# Replacements in a nanobody against an Rv2179c-like exoribonuclease

The target was a 3'-5' exoribonuclease Rv2179c-like domain-containing protein from Hyphomicrobiales, possibly one domain of it: MRDLMIDIETLGSRPGSVILSIGAVTFDAETGQLGDEFYSAIDPETAVSIGLTTDVATMMWWMKQSEDARRAAFCGERHLAPVLIEFAEFVRSADASRVWAKPPSFDLVLLEAAFRACILPVPWHFRTHRDCRTIFDLTNTKQPDVGTAHNALDDAKGQALGVIAAYSTLGGNLPPQEQPNDGTRRTFVIPDGQYAVLDEDGRATGEVRPLPTPQEPSGGAT

The starting binder was a nanobody (VHH): QVQLVESGGGSVQAGGSLRLSCAASGSTISDYNLAWFRQAPGKGREGVAVINSETKYADAVKGRFTISQDNAKNTLYLQMNSLKPEDTAMYYCAARKSDRGYIGGLNEKFYDYWGQGTQVTVSS

Folding the sequences together gives this model.
Amino acid sequence: MRDLMIDIETLGSRPGSVILSIGAVTFDAETGQLGDEFYSAIDPETAVSIGLTTDVATMMWWMKQSEDARRAAFCGERHLAPVLIEFAEFVRSADASRVWAKPPSFDLVLLEAAFRACILPVPWHFRTHRDCRTIFDLTNTKQPDVGTAHNALDDAKGQALGVIAAYSTLGGNLPPQEQPNDGTRRTFVIPDGQYAVLDEDGRATGEVRPLPTPQEPSGGAT
Amino acid sequence: QVQLVESGGGSVQAGGSLRLSCAASGSTISDYNLAWFRQAPGKGREGVAVINSETKYADAVKGRFTISQDNAKNTLYLQMNSLKPEDTAMYYCAARKSDRGYIGGLNEKFYDYWGQGTQVTVSS
Repeated sequence: MRDLMIDIETLGSRPGSVILSIGAVTFDAETGQLGDEFYSAIDPETAVSIGLTTDVATMMWWMKQSEDARRAAFCGERHLAPVLIEFAEFVRSADASRVWAKPPSFDLVLLEAAFRACILPVPWHFRTHRDCRTIFDLTNTKQPDVGTAHNALDDAKGQALGVIAAYSTLGGNLPPQEQPNDGTRRTFVIPDGQYAVLDEDGRATGEVRPLPTPQEPSGGAT
Repeated sequence: QVQLVESGGGSVQAGGSLRLSCAASGSTISDYNLAWFRQAPGKGREGVAVINSETKYADAVKGRFTISQDNAKNTLYLQMNSLKPEDTAMYYCAARKSDRGYIGGLNEKFYDYWGQGTQVTVSS
């Protein structure tokens, strides 16, 4: 599976916040397959004991959620560190080239802070980050509801299905890509890491939306 | 520590059926996430079926194979119908303790405990 979706539930919105649960699913955005799943809840008291924090706005938000959502979020009995070790093993075994969240500036950044607090290496490279909100907005995609709202695994599955739907929409609107170029530079990123590079004349032909200036895709920089 | 022993393998003609069993001892299988894997000669080991909160099947066996468990007998099953020569492999039972969080998948790296396997041979 090329893709990994991650969702978390927390007691705060900032790096260093308590993580209540981690849900993840492997998938392939292009084939539409869902794969392997991870879920673990965490005892919030064990996270606070190592210096993670809570905030009042997030606690008040939880008070407004359904009883089922609150029961699932606050039932964790496991220490944070063992859960992060298992999660890192899952991420490494998935070996995904794209790590998705909605958005990565929340889920992935808060997880990175939790890994640091436990003195554990982060199991992904920051260049793998992919943002569901951006692709959903671009494709006018509404993700499906899956299971219980605010359950980390169910939400991750809904987000992965949303990305699959967004890729299907883009498949009809992407530039033709029968063959990746042999390294001759083009103007845009090709999914397999090769480009159709524009020649030195910078010409794009046959496209409704030509690229007047080829730019090395800064997708690696984003 | 759970110990897993597969049985029910054998030779069968294409289109036939077999039922594999995986007897567990030393622990209760209800404490585990359970799966079947297979390995054809000269190939890597691949996931066949997973049973946990939801069942999953490899595409190649979907609709033909059924995973189930009997907690009273401490036994995992794989019902294999409409067998094809491509199903010829060594079949393994695998387990991961469920108290380490939920993992639902066909990736062999997720499973800690393995049986010795049972051979299934499907002839044309």

The site was largely acidic, comprising the target's strand around D36, E37, F38 and Y39 and a helical face bearing E86, E89, F90 and S93, with R78 and L153 nearby. The binder's CDR3 met the strand through backbone hydrogen bonds from Y102 and G104, while its I103 and F110 lay against target F90. Binder R96 and R100 formed salt bridges with the helix, and CDR2 added polar contacts.

Numbering is sequential along each chain and follows no antibody scheme. Every structure and effect here was predicted, and none was measured. Each candidate was compared with its parent, the best design up to that point.

## G104F

G104F was predicted to strengthen binding and became the parent. The backbone hydrogen bond to target E37 survived, and the new ring rested against that residue, probably burying surface that glycine left open. Elsewhere, binder G101 gained a hydrogen bond to target E86, while CDR2 lost salt bridges and a like-charge approach to target E37.

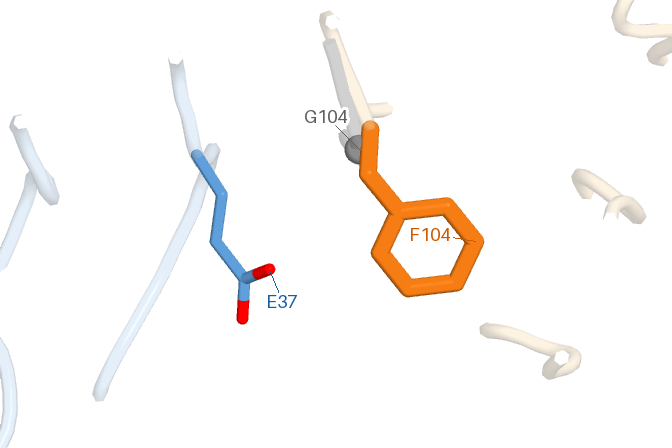
G104F beside target E37, with the old side chain gray, the new one orange and target residues blue. Throughout, dashed lines are the polar contacts of just the one model drawn; only those that persist from model to model count as bonds in the text.

## R100A

The R100A replacement was expected to hurt. Arginine had lain along target E86 and formed a salt bridge with it. Alanine offered only a backbone hydrogen bond to target R78, apparently too little compensation in this parent.

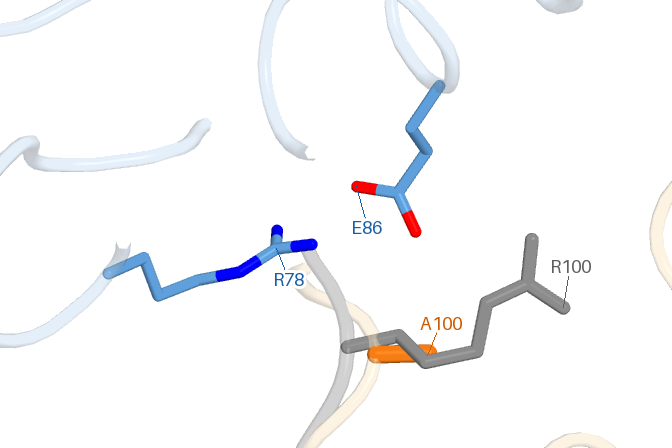
R100A with target R78 and E86.

## F104Y

Predicted binding weakened sharply with F104Y. Phenylalanine had covered target E37, but the tyrosine candidate could not be placed reliably. The added hydroxyl may have lacked room or a hydrogen-bond partner.

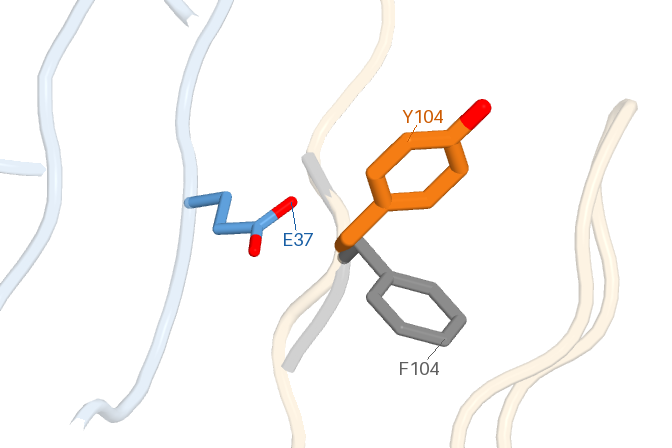
F104Y with target E37.

## F110D

F110D was expected to hurt badly. The ring had touched target D36, F90 and S93, and no dependable binding mode remained without it. Aspartate presumably removed nonpolar cover while bringing negative charge to an acidic surface.

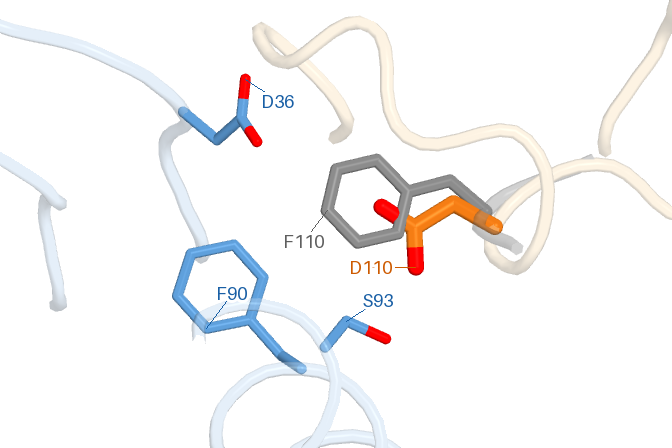
F110D laid onto the parent's pose, with target D36, F90 and S93.

## R96F+I103W+L106W+N107Q

Together, R96F+I103W+L106W+N107Q were predicted to weaken binding greatly. The combination removed the charge that paired with target E86 and added bulk where isoleucine had met target F38 and F90. The resulting complex was uncertain, and no single replacement could be blamed.

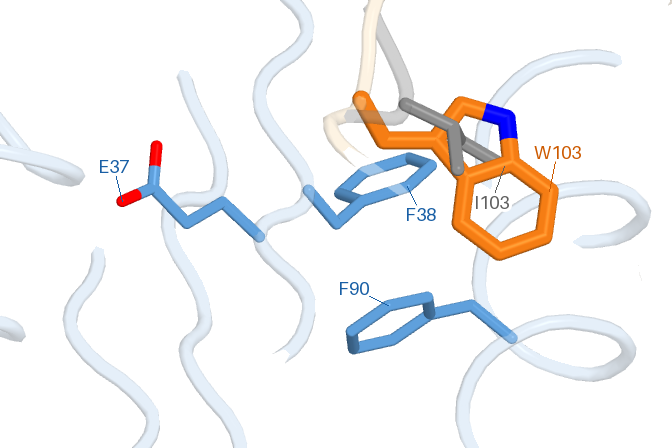
I103W with target E37, F38 and F90.

## I103Y

I103Y was expected to help and was carried forward alongside G104F. Isoleucine had contacted target F38 and F90, whereas tyrosine kept only F90, and several backbone hydrogen bonds elsewhere disappeared. Binder R100 regained its backbone bond to target R78, at the price of bringing like charges together. A favorable pairing of aromatic rings was plausible, but the contacts did not clearly explain the gain.

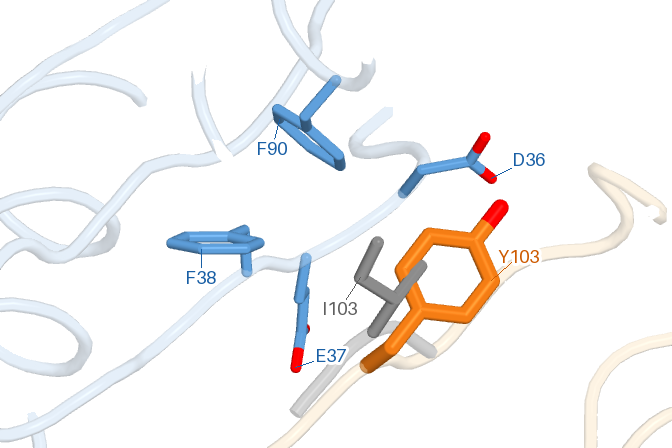
I103Y with target D36, E37, F38 and F90.

## R100A on the Y103 parent

This time R100A left predicted binding essentially unchanged, and the parent stayed. Alanine kept the backbone bond to target R78, shedding both the salt bridge to target E86 and the positive charge near R78. Lost attraction and relieved repulsion may have cancelled, whereas the earlier parent had no such repulsion to relieve.

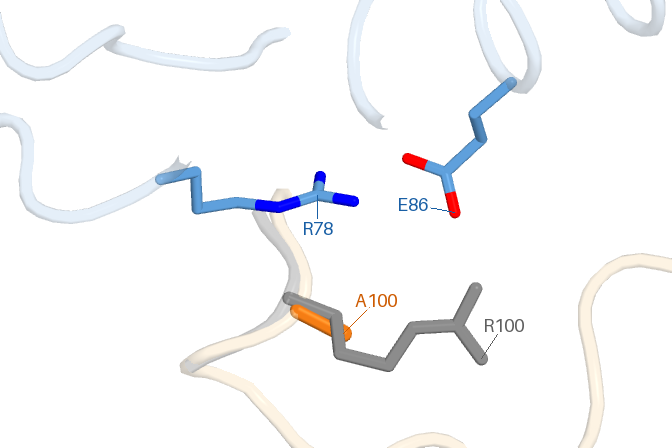
R100A with target R78 and E86.

## G101H+Y103S+G105S+F110N

Much weaker binding was predicted for G101H+Y103S+G105S+F110N, and its placement was unresolved. Both binder rings against target F90 were gone, and two glycines that had only grazed the target acquired side chains. Lost packing or a distorted loop could have been responsible.

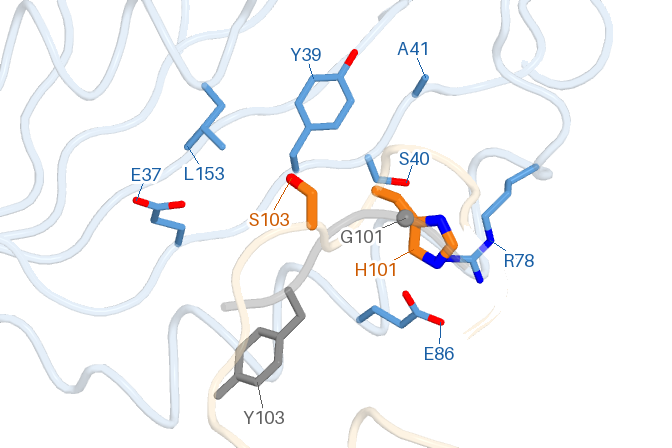
G101H+Y103S with target E37, Y39, S40, R78, E86 and L153.

## G105Y

On its own, G105Y was expected to hurt severely. Glycine had just brushed target D36, and tyrosine yielded no trustworthy complex. The position may have needed glycine's small size or backbone freedom, despite offering little direct contact.

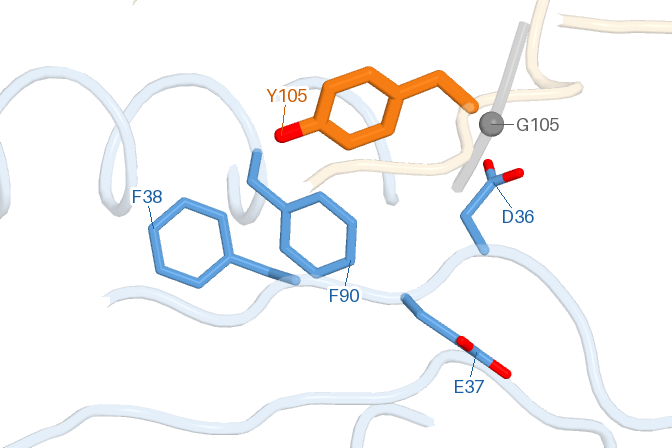
G105Y with target D36, E37, F38 and F90.

## Y103W

Y103W was predicted to weaken binding substantially. Yet tryptophan reached target F38, E86 and E89 as well as the F90 that tyrosine had touched. Binder K56 lost its salt bridge to target D36, so the larger ring may have shifted the fit, although the contacts alone did not account for so large a loss.

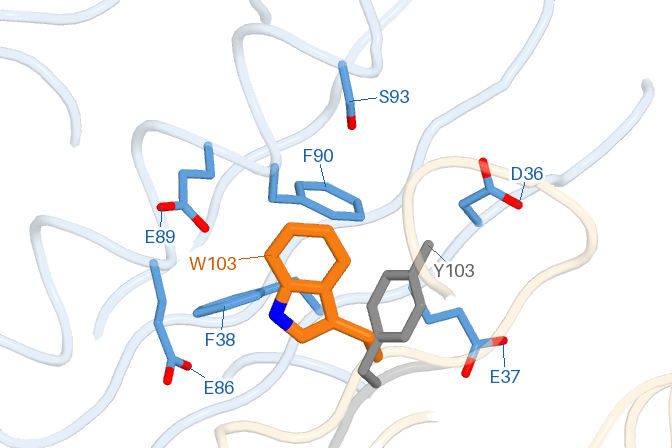
Y103W with target D36, E37, F38, E86, E89, F90 and S93.

## N107H

With N107H, binding was predicted to weaken. Asparagine had hydrogen-bonded to target E89 and S93, while histidine merely leaned on S93, and binder F110 lost touch with target F38. The small amide probably matched those polar partners better than a ring did.

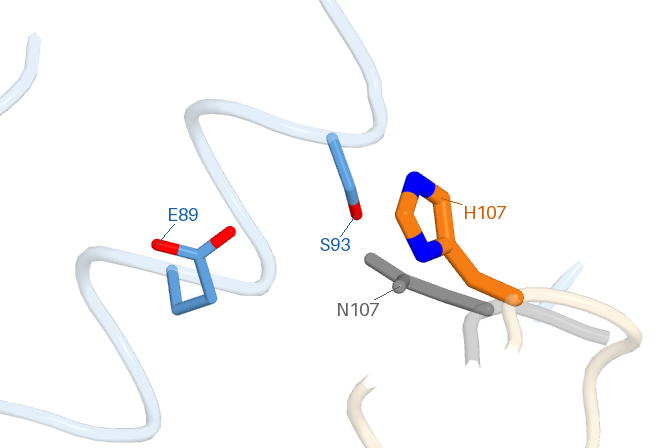
N107H with target E89 and S93.

## F110L

The F110L candidate was expected to bind more weakly. Phenylalanine had spanned target F38, E86, E89 and F90; leucine kept the last two and added S93. Binder N107 also lost its bond to target E89. Hydrophobicity alone seemed a poor substitute for a broad, flat ring.

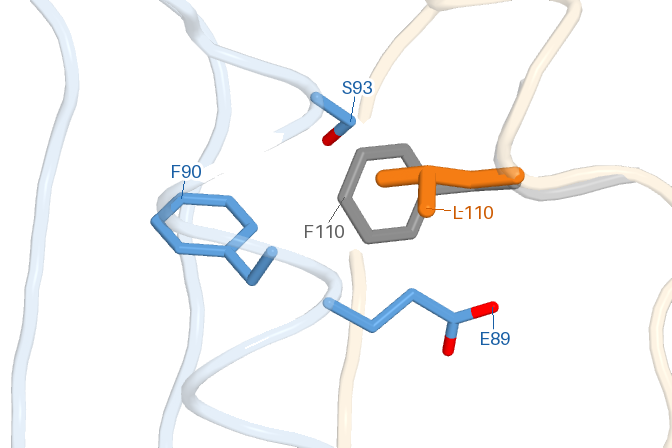
F110L with the parent laid onto the new pose, beside target E89, F90 and S93.

## N33T+E54S+K97R+R100A

The combination N33T+E54S+K97R+R100A was predicted to strengthen binding, and all four replacements entered the parent. Binder positions 33 in CDR1 and 97 in CDR3 had no persistent target contact before or after. In CDR2, E54S removed an acid near target E37, while R100A again gave up both repulsion from target R78 and a salt bridge to target E86.

Less like-charge crowding was a reasonable explanation. However, R100A alone had been neutral in the same parent, and the other replacements were never separated, so the credit belonged to the set.

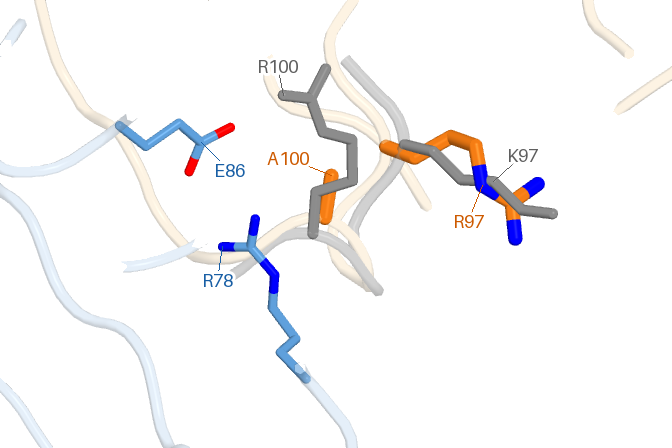
R100A+K97R with target R78 and E86.

## R96K+G101L+Y102M+N107Y

R96K+G101L+Y102M+N107Y was expected to hurt greatly and gave no settled binding geometry. Lysine retained the charge that had paired with target E86, but the ring against target Y39 and L153 and the amide bonded to target E89 and S93 were lost. Leucine also displaced a loop glycine, leaving several possible causes.

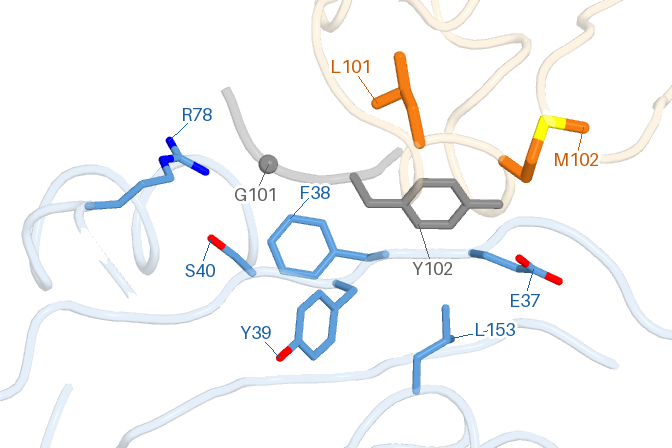
Y102M+G101L laid onto the parent's pose, with target E37, F38, Y39, S40, R78 and L153.

## Y102T

A large drop in predicted binding followed Y102T. Threonine preserved the backbone pairing and side-chain contact with target Y39, but lost the hydrogen bond to target E37 and the packing against E37 and L153. It was apparently too short to span them.

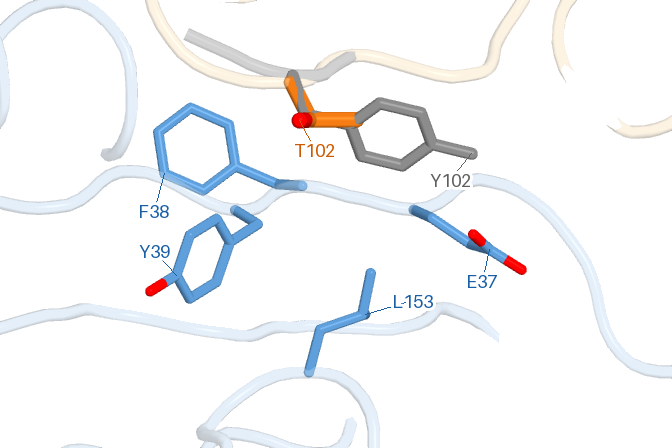
Y102T with target E37, F38, Y39 and L153.

## Y102R

Y102R was also predicted to weaken binding greatly. Like threonine, arginine retained only the contacts with target Y39, and binder N107 again lost its bond to target S93. Length and positive charge did not recover the contact with target E37, suggesting that tyrosine's shape and hydroxyl mattered more.

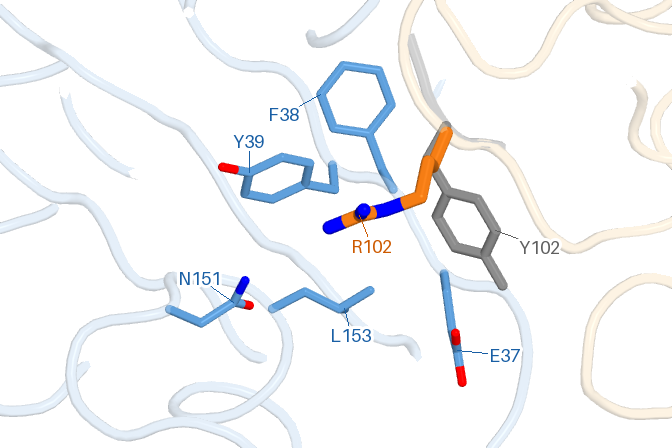
Y102R with target E37, F38, Y39, N151 and L153.

## G101V+Y103S+L106S+N107T

The replacements G101V+Y103S+L106S+N107T were expected to hurt considerably, leaving the binder's position uncertain. Binder G101 and L106 had only skimmed the target, whereas Y103 had covered target F90 and N107 had bonded to the helix. Losing those interactions may have mattered, as may restricting the loop with valine.

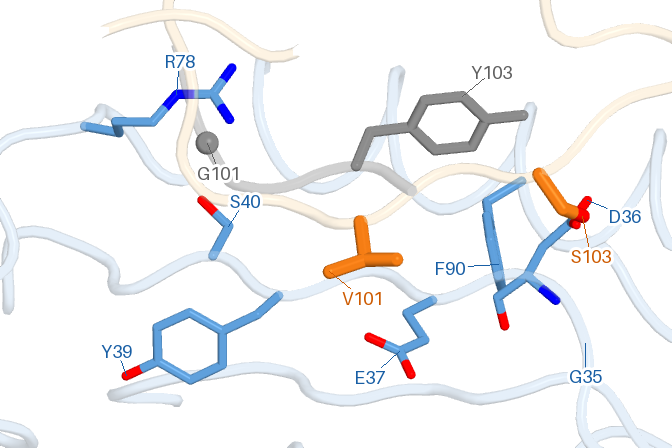
G101V+Y103S laid onto the parent's pose, with target D36, E37, Y39, S40, R78 and F90.

## N33T+E54S+K97R+R100A+I103Y+G104F

The best design overall carried these six replacements. Its interface was modelled with confidence, and it was predicted to bind far more strongly than the starting nanobody.

Its sequence was: QVQLVESGGGSVQAGGSLRLSCAASGSTISDYTLAWFRQAPGKGREGVAVINSSTKYADAVKGRFTISQDNAKNTLYLQMNSLKPEDTAMYYCAARRSDAGYYFGLNEKFYDYWGQGTQVTVSS

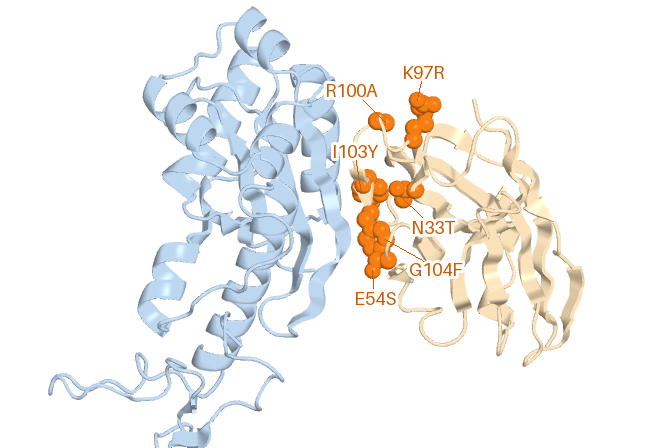
The final complex, with the target pale blue, the binder pale orange and side chains differing from the start as orange spheres.

The predictions favored a CDR3 that paired its backbone with the target's strand and presented specific aromatic rings. These were tyrosine at 102 against target E37, Y39 and L153, tyrosine at 103 against target F90, phenylalanine at 104 over target E37, and phenylalanine at 110 between target F38 and the helix. Around them, the binder's N107 amide bonded to target E89 and S93, and its K56, R96 and K109 paired with target D36, E86 and E89, respectively. Arginine at 100 was dispensable once Y103 was present.

They disfavored tryptophan at binder position 103, tyrosine at 104 or 105, histidine at 107, and loss of the ring at 102 or 110. Acids facing this surface also appeared best avoided, but adding positive charge or bulk did not substitute for a side chain that fitted.